Designing a minibinder for a Clostridium DUF5655 protein

The target is a DUF5655 domain-containing protein from Clostridium, or possibly one domain of it.

Target sequence: MIKEYSLESLLAGSITLSKKYMKVSDLSREFFKKSVDFAIENNIAVNNPEMEEYRYVAMGSNYRGERVERNFVLVRPLKNELSFHIWRNEYKLDLKDLSYKTTKHNGPDWIVLNADTNEKLNKIFAIILELYGNA

The starting binder has 73 residues and meets the target with two helices.

Starting sequence: DDIEKIDELIKELIAIILINIAKLLKSNGKKGKSKDESIKIIAQIIELIELLIELLQKKAKAKAKKKKKSKKQ

This is the structural model for those sequences.
């Protein structure tokens, strides 16, 4: 997990993400930058694998009681919006009247929230803070 | 405006390229595994420079368009 980073160092660690970042709309890039600022301001550790996403991570316990790194949020810049895949698990989150999806690959424990407005983006950030406050 | 947004992207991309150049310089000082890692980093830098060239061309087009407007005064 990466605890010290900037927009540039995060992007520099993933060519796949950098190429996507440079090619999406101005709105998606703006929201991507806000997602990085949000993570920095809240001391959220991240990962940047060679994918069109980066990840918010935290230390959590596995079923053996071992402390392991777990992905809690996948942050994916799409052409005209920023997409967040959030591990809800069994935890009840106030979704603030946002529409959400589930994915076949993640099952009902993961939800997808997309932001194409500042209002939606700020609601998603509040949801993520609630998740991290209870984790 | 368009020119300011393109300039911001250019600055961000230059920073990304410089970080990768710094990685390349560190890998050249290491024996044993630096050749394959250096080749990968060089390929990455080339891809990023190609994007930079695209942005510089986009900026030049935007400047030419703005210059034509100012001449109509």
């Amino acid at each position: 997990m990466i605890k010290e980073y900037s927009l540039e160092s995060l992007l520099a660690g993933s060519i796949t993400l950098s190429k996507k970042y440079m090619k999406v709309s101005d709105l998606s890039r703006e929201f991507f930058k806000k997602s990085v600022d949000f993570a920095i301001e809240n001391n959220i550790a991240v990962n940047n694998p060679e994918m069109e996403e980066y990840r918010y991570v935290a230390m959590g316990s596995n079923y053996r009681g071992e402390r392991v790194e777990r992905n809690f949020v996948l942050v994916r810049p799409l052409k005209n919006e920023l997409s967040f895949h959030i591990w809800r698990n069994e935890y009840k989150l106030d979704l603030k009247d946002l529409s959400y999806k589930t994915t076949k690959h993640n099952g009902p424990d993961w939800i997808v929230l997309n932001a194409d407005t500042n209002e939606k983006l700020n609601k998603i950030f509040a949801i993520i803070l609630e998740l991290y406050g209870n984790a | 405006d368009d020119i300011e947004k393109i300039d911001e992207l250019i600055k961000e991309l230059i920073a990304i390229i410089l970080i990768n150049i710094a990685k390349l310089l560190k890998s050249n000082g290491k024996k044993g595994k630096s050749k394959d890692e250096s080749i990968k980093i060089i390929a990455q830098i080339i891809e990023l420079i190609e994007l930079l060239i695209e942005l510089l061309q986009k900026k030049a087009k935007a400047k030419a368009k703005k210059k034509k407007k100012s001449k109509k005064q």

The target site is mostly helical, with nonpolar L11, A12, I15 and M22, aromatic Y21, and charged residues including K19, D26, R29 and K33. Every structure and binding effect here, however plausible, is computed rather than measured. All mutations are in the binder, each trial being made from and compared with the best design so far.

Trial 1. Problem: Is the E8S, E47Y, L51Q variant a poorer binder than the starting design? Solution: Yes, it is predicted to be far poorer. Originally, binder E8 and E47 form salt bridges with target K33 and K19, while L51 rests against target K19 and M22. The variant cannot be placed reliably, so no single mutation can be blamed.

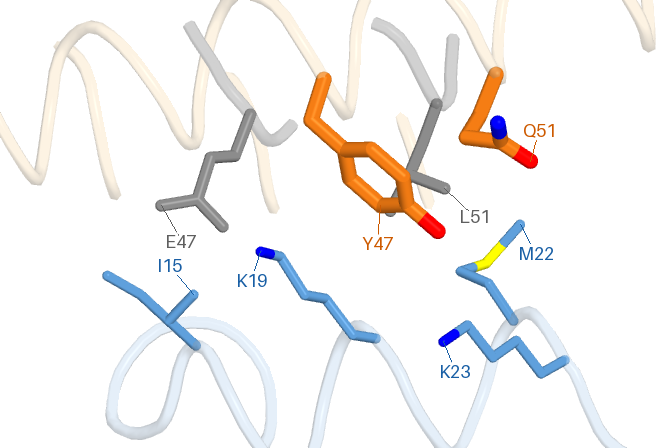
E47Y and L51Q near target I15, K19, M22 and K23, with old side chains gray, new ones orange and target residues blue. Throughout, dashed lines are the polar contacts of just the one model drawn; a bond that most other predictions lack is treated as absent in the text.

Trial 2. Problem: How does E47Y alone affect the thermodynamic favourability of binding? Solution: Predicted favourability falls sharply. The tyrosine touches target I15 and hydrogen-bonds to target K19, but the salt bridge disappears, as does binder L51's contact with that lysine. A neutral ring seems a poor substitute for the negative charge.

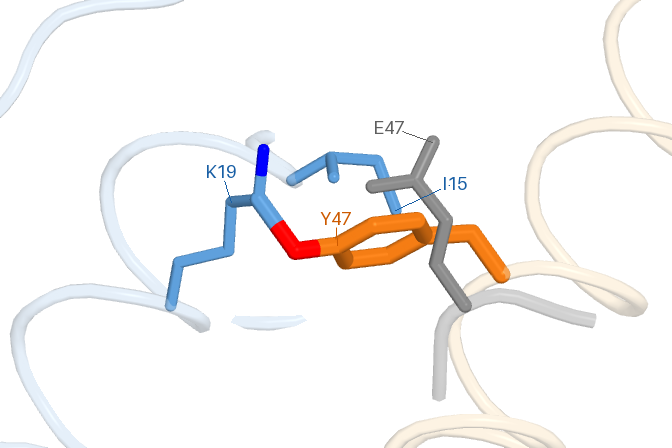
E47Y beside target I15 and K19.

Trial 3. Problem: What does L9M do to binding? Solution: It strengthens predicted binding. Leucine at this first-helix position lies against target R29, whereas methionine also reaches target M22, probably because its longer, flexible chain spans the gap. This becomes the best design so far.

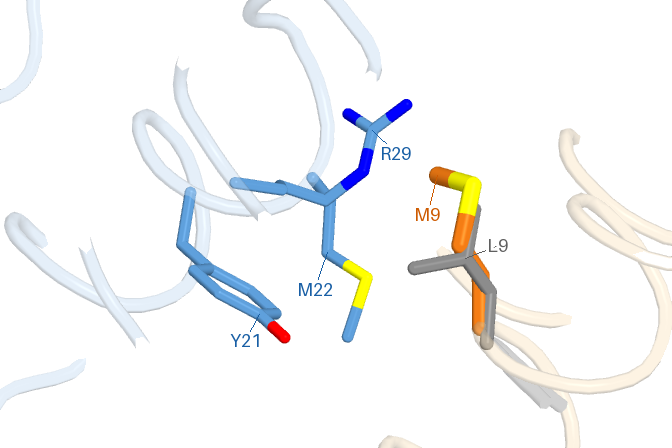
L9M with target Y21, M22 and R29.

Trial 4. Problem: Is the K5D variant a poorer binder than the best design so far? Solution: Yes, it is modelled as poorer. Binder K5, on the first helix, lies against target D26. Aspartate puts a negative charge beside that carboxylate, so repulsion is the likely cause. We keep K5.

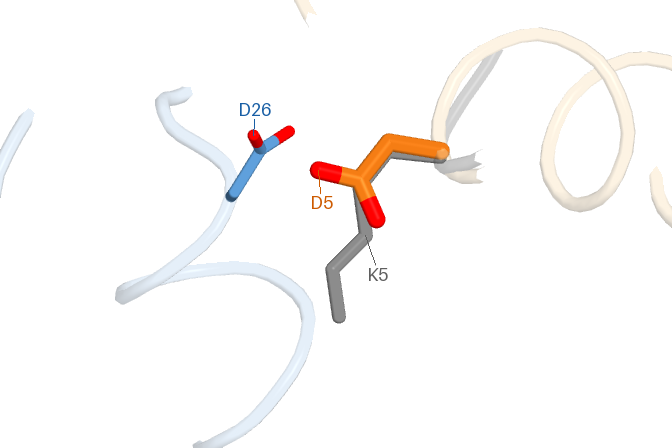
K5D beside target D26.

Trial 5. Problem: How is the favourability of binding affected by L55V? Solution: It is essentially unchanged in the prediction. Binder L55, on the second helix, only grazes target M22, so the shorter valine presumably has little to lose by falling out of reach. L55 stays.

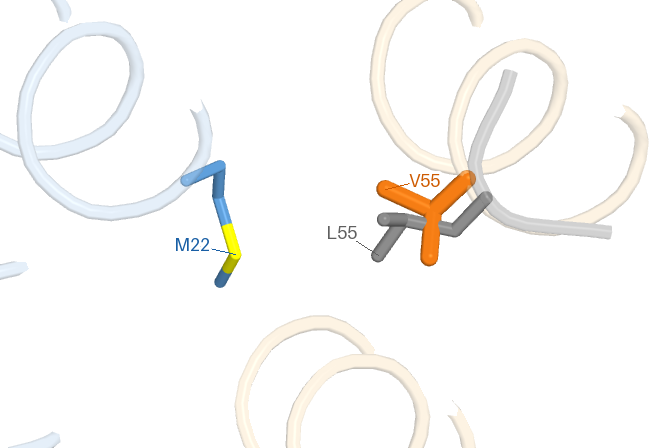
L55V near target M22.

Trial 6. Problem: What does I19Y do to binding? Solution: It greatly weakens predicted binding. Binder I19, on the first helix, nestles against target E8, S9 and A12. Tyrosine keeps S9 and A12, but both it and binder I16 lose target E8. The ring may be too bulky for this close fit, and I19 stays.

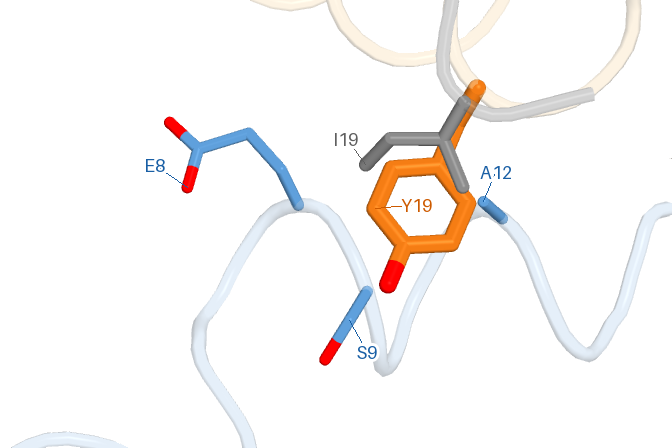
I19Y with target E8, S9 and A12.

Trial 7. Problem: Is the E8R, E12D, L48M variant a poorer binder? Solution: Yes, far poorer by prediction, with no dependable bound structure. Beforehand, binder E8 and E12 pair with target K33, E12 hydrogen-bonds to target Y21, and L48 covers target I15. Reversing one charge and shortening the other acid could undo the pairing, though neither is tested alone.

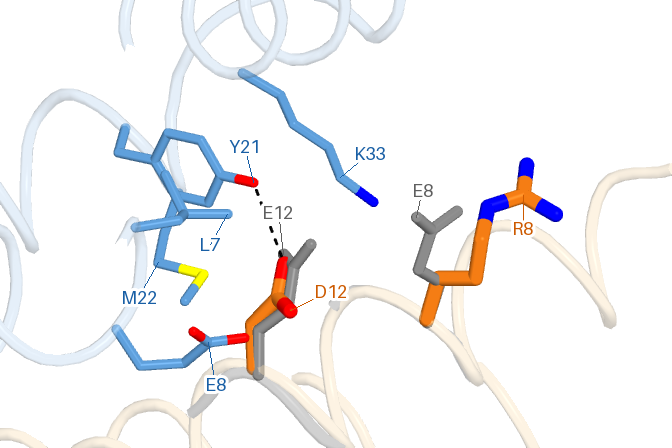
E12D and E8R with target L7, E8, Y21, M22 and K33.

Trial 8. Problem: How do M9L, I16V and A60K affect the favourability of binding? Solution: It goes down in the model. Binder L9 keeps target R29 but loses M22. V16 retains isoleucine's contacts with target E8, L11 and A12, and position 60 stays clear of the target. Given trial 3, losing methionine is the likeliest cause, and the set is dropped.

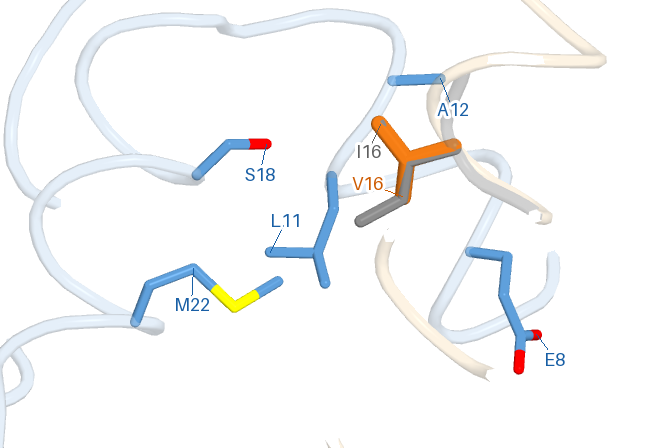
I16V with target E8, L11, A12, S18 and M22.

Trial 9. Problem: What does K23R do to binding? Solution: Nothing notable; predicted binding holds steady. The first-helix lysine skims target A12 and G13, and arginine, with the same charge, merely brushes A12. K23 remains.

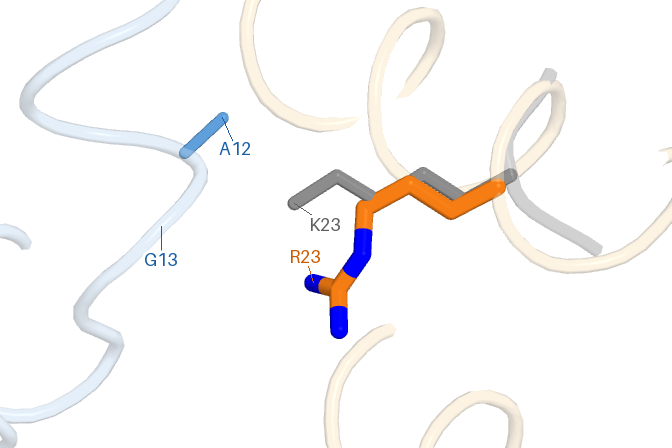
K23R near target A12 and G13.

Trial 10. Problem: Is the L13Y, I16V, E47D variant a poorer binder? Solution: No, it is predicted to be about equivalent. Binder L13 touches target M22; tyrosine adds target S18 and Y21 and hydrogen-bonds to the backbone of S18 and M22. V16 keeps its partners and D47 keeps the salt bridge to target K19, but binder M9 loses M22. Gains and losses may cancel, and the set is not adopted.

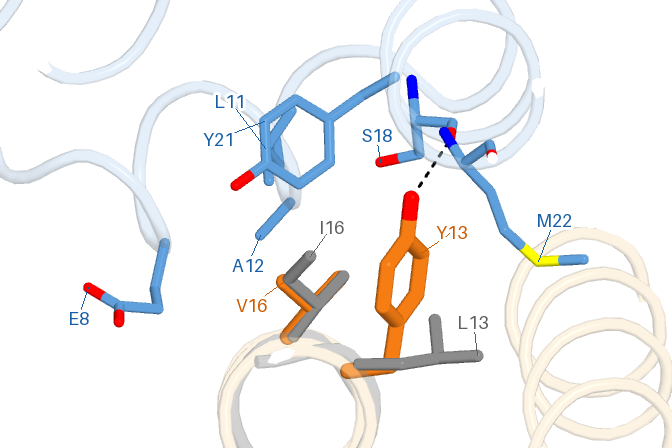
I16V and L13Y with target E8, L11, A12, S18, Y21 and M22.

Trial 11. Problem: How do E8H, E47D and L48M affect the favourability of binding? Solution: Computed favourability drops steeply. Binder H8 loses glutamate's salt bridge to target K33, while D47 still pairs with target K19 and M48 still touches target I15. The lost charge is a plausible culprit, but methionine's fit could also matter.

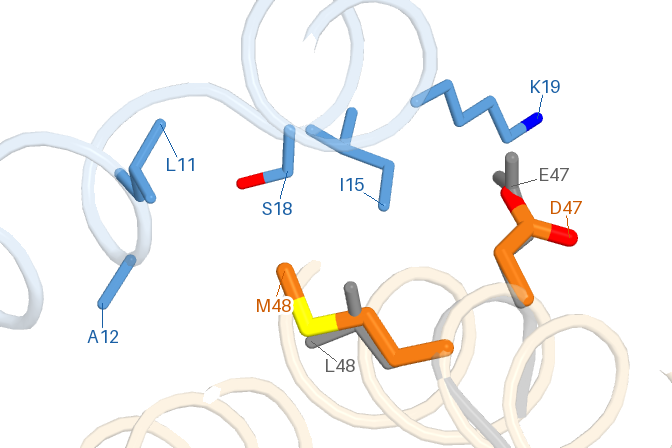
E47D and L48M with target L11, A12, I15, S18 and K19.

Trial 12. Problem: What do M9D, E12M and L48W do to binding? Solution: They are expected to weaken it greatly. Binder D9 gains a salt bridge to target R29, and W48 extends from target I15 to S18. M12, however, trades glutamate's bonds to target Y21 and K33 for contact with target L7, E8 and L11. The new contacts apparently cannot repay the losses, though the mutations' shares are unknown.

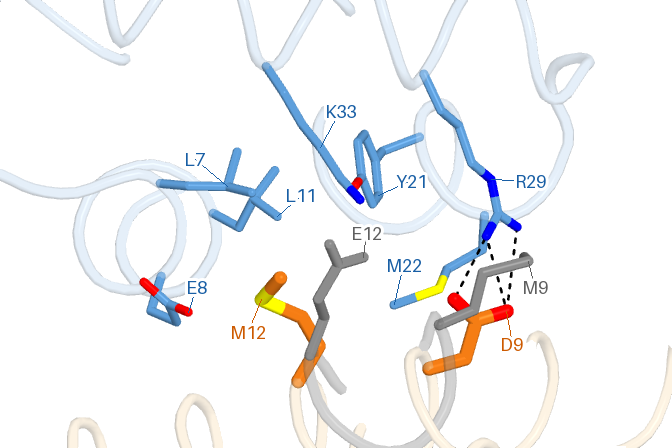
E12M and M9D with target L7, E8, L11, Y21, M22, R29 and K33.

Trial 13. Problem: Is the K5N, N20K, K23R variant a poorer binder? Solution: No, it is a better one by prediction. Binder N5 adds a hydrogen bond to target D26, which lysine only rested against. K20 preserves asparagine's hydrogen bond to the target A12 backbone, and R23 now bonds to the target S9 backbone. K23R alone changes little in trial 9, so the credit belongs to the combination. This is now the best design so far.

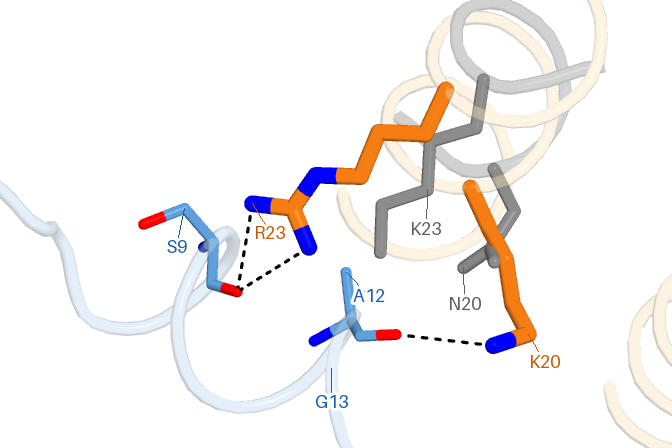
K23R and N20K with target S9, A12 and G13.

Trial 14. Problem: How do M9L, L55V and K59R affect the favourability of binding? Solution: Predicted favourability declines. Binder V55 loses a faint touch on target M22, and position 59 has no lasting contact either way. L9 here touches both target M22 and R29, as methionine does, so the contacts do not explain the decline. We keep M9.

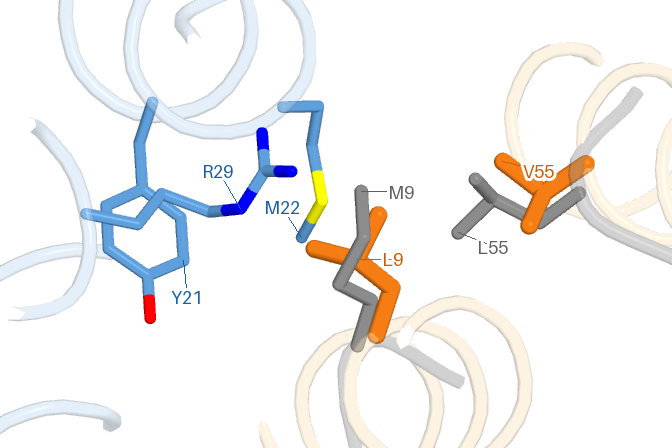
M9L and L55V with target Y21, M22 and R29.

Trial 15. Problem: What do L13S, I16V and L51T do to binding? Solution: They severely weaken predicted binding, leaving no trustworthy placement. Binder L13 and L51 had closed on target M22 from separate helices. Since I16V is tolerated in trial 10's combination, the small polar replacements probably do the harm by stripping away that nonpolar cover.

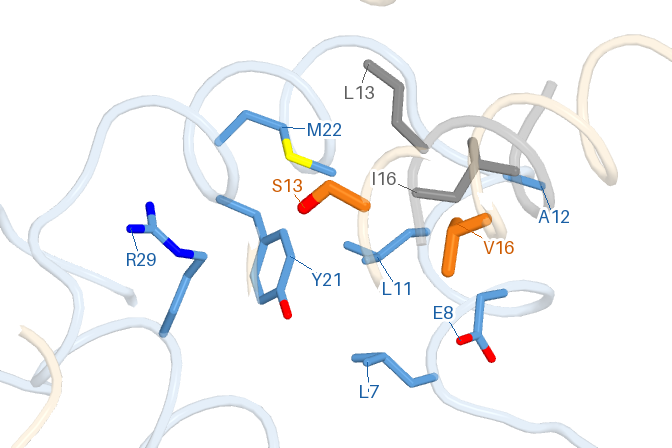
I16V and L13S laid onto the earlier design's pose, with target L7, E8, L11, A12, Y21, M22 and R29.

Trial 16. Problem: Is the I19V variant a poorer binder? Solution: Yes, it is computed to be poorer. Valine, one carbon smaller, keeps target A12 but no longer reaches target E8 or S9. Together with trial 6, this suggests that the position needs isoleucine's size and shape, and I19 stays.

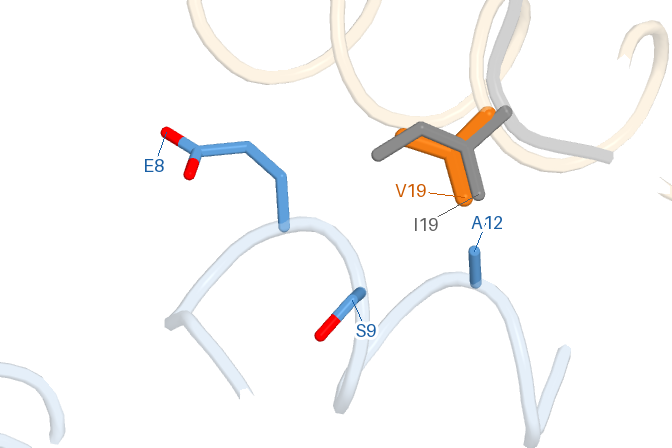
I19V with target E8, S9 and A12.

Trial 17. Problem: How is the favourability of binding affected by Q57K? Solution: It is about the same in the model. Neither side chain at this second-helix position holds contact with the target, so the added charge presumably goes unfelt. Q57 remains.

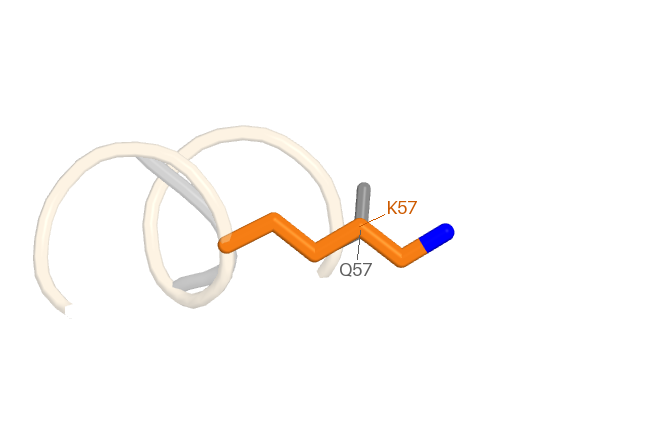
Q57K, with no target residue close enough to be drawn.

Trial 18. Problem: What do M9L, L55V and K66Q do to binding? Solution: They weaken modelled binding. Binder L9 keeps target R29 but loses M22, V55 also leaves M22, and position 66 stays off the interface. With L55V nearly neutral in trial 5, suspicion again falls on M9L, and the set is dropped.

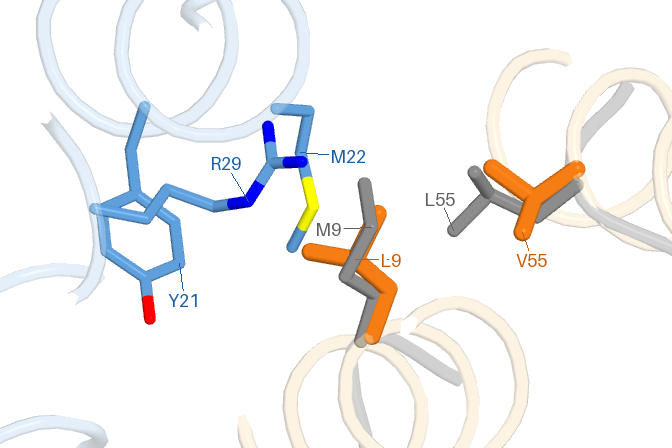
M9L and L55V near target Y21, M22 and R29.

Trial 19. Problem: Is the L13T, R23K, L51A variant a poorer binder? Solution: Yes, far poorer in the prediction. Binder T13 still touches target M22, but A51 scarcely reaches it, and K23 loses arginine's bond to the target S9 backbone. As in trial 15, shrinking both leucines probably costs packing, though the lost bond may contribute.

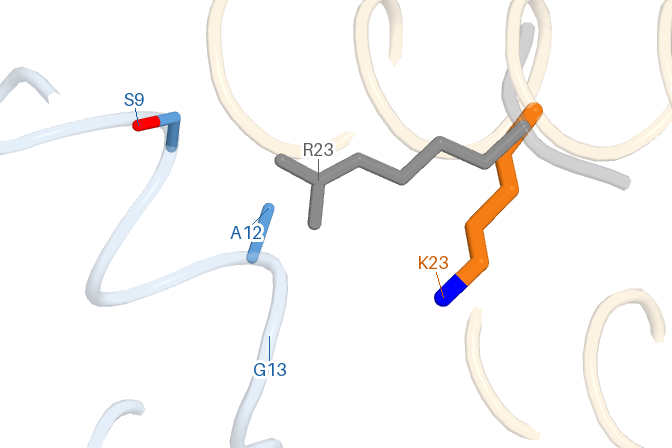
R23K with target S9, A12 and G13.

The best design overall comes from trial 13. It carries K5N, L9M, N20K and K23R and is predicted to bind far better than the start, with a confidently modelled interface.

Final sequence: DDIENIDEMIKELIAIILIKIARLLKSNGKKGKSKDESIKIIAQIIELIELLIELLQKKAKAKAKKKKKSKKQ

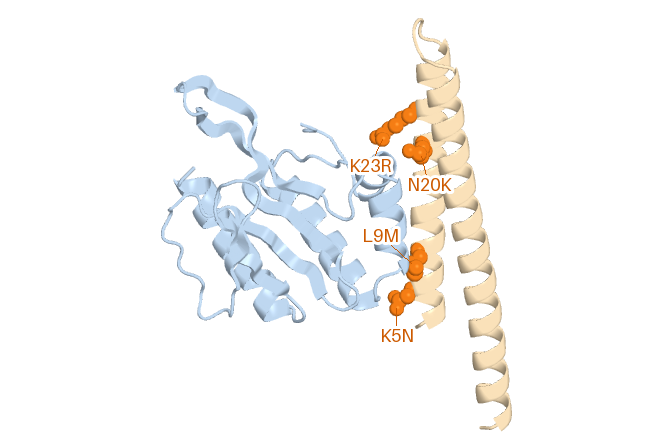
The final complex, with the target pale blue, the binder pale orange and side chains that differ from the start as orange spheres.

What does this target want from a binder? The predictions favor nonpolar cover for target M22, from methionine at binder position 9 and large side chains at 13 and 51. They favor isoleucine at 19 against target E8, S9 and A12, while binder I16 lies over target L11 and A12, and L48 over target I15.

Around this core, they favor an acid at binder 47 for target K19 and glutamate at 12 for target Y21 and K33. Binder E8 also seems worth keeping, although it is only changed in combinations and its salt bridge is absent from the final model. Binder N5, K20 and R23 are favored together, hydrogen-bonding to target D26 and the backbone of target A12 and S9. The things to avoid, by these predictions, are an acid at binder 5, tyrosine or valine at 19, tyrosine at 47, and shrinking 13 and 51 together.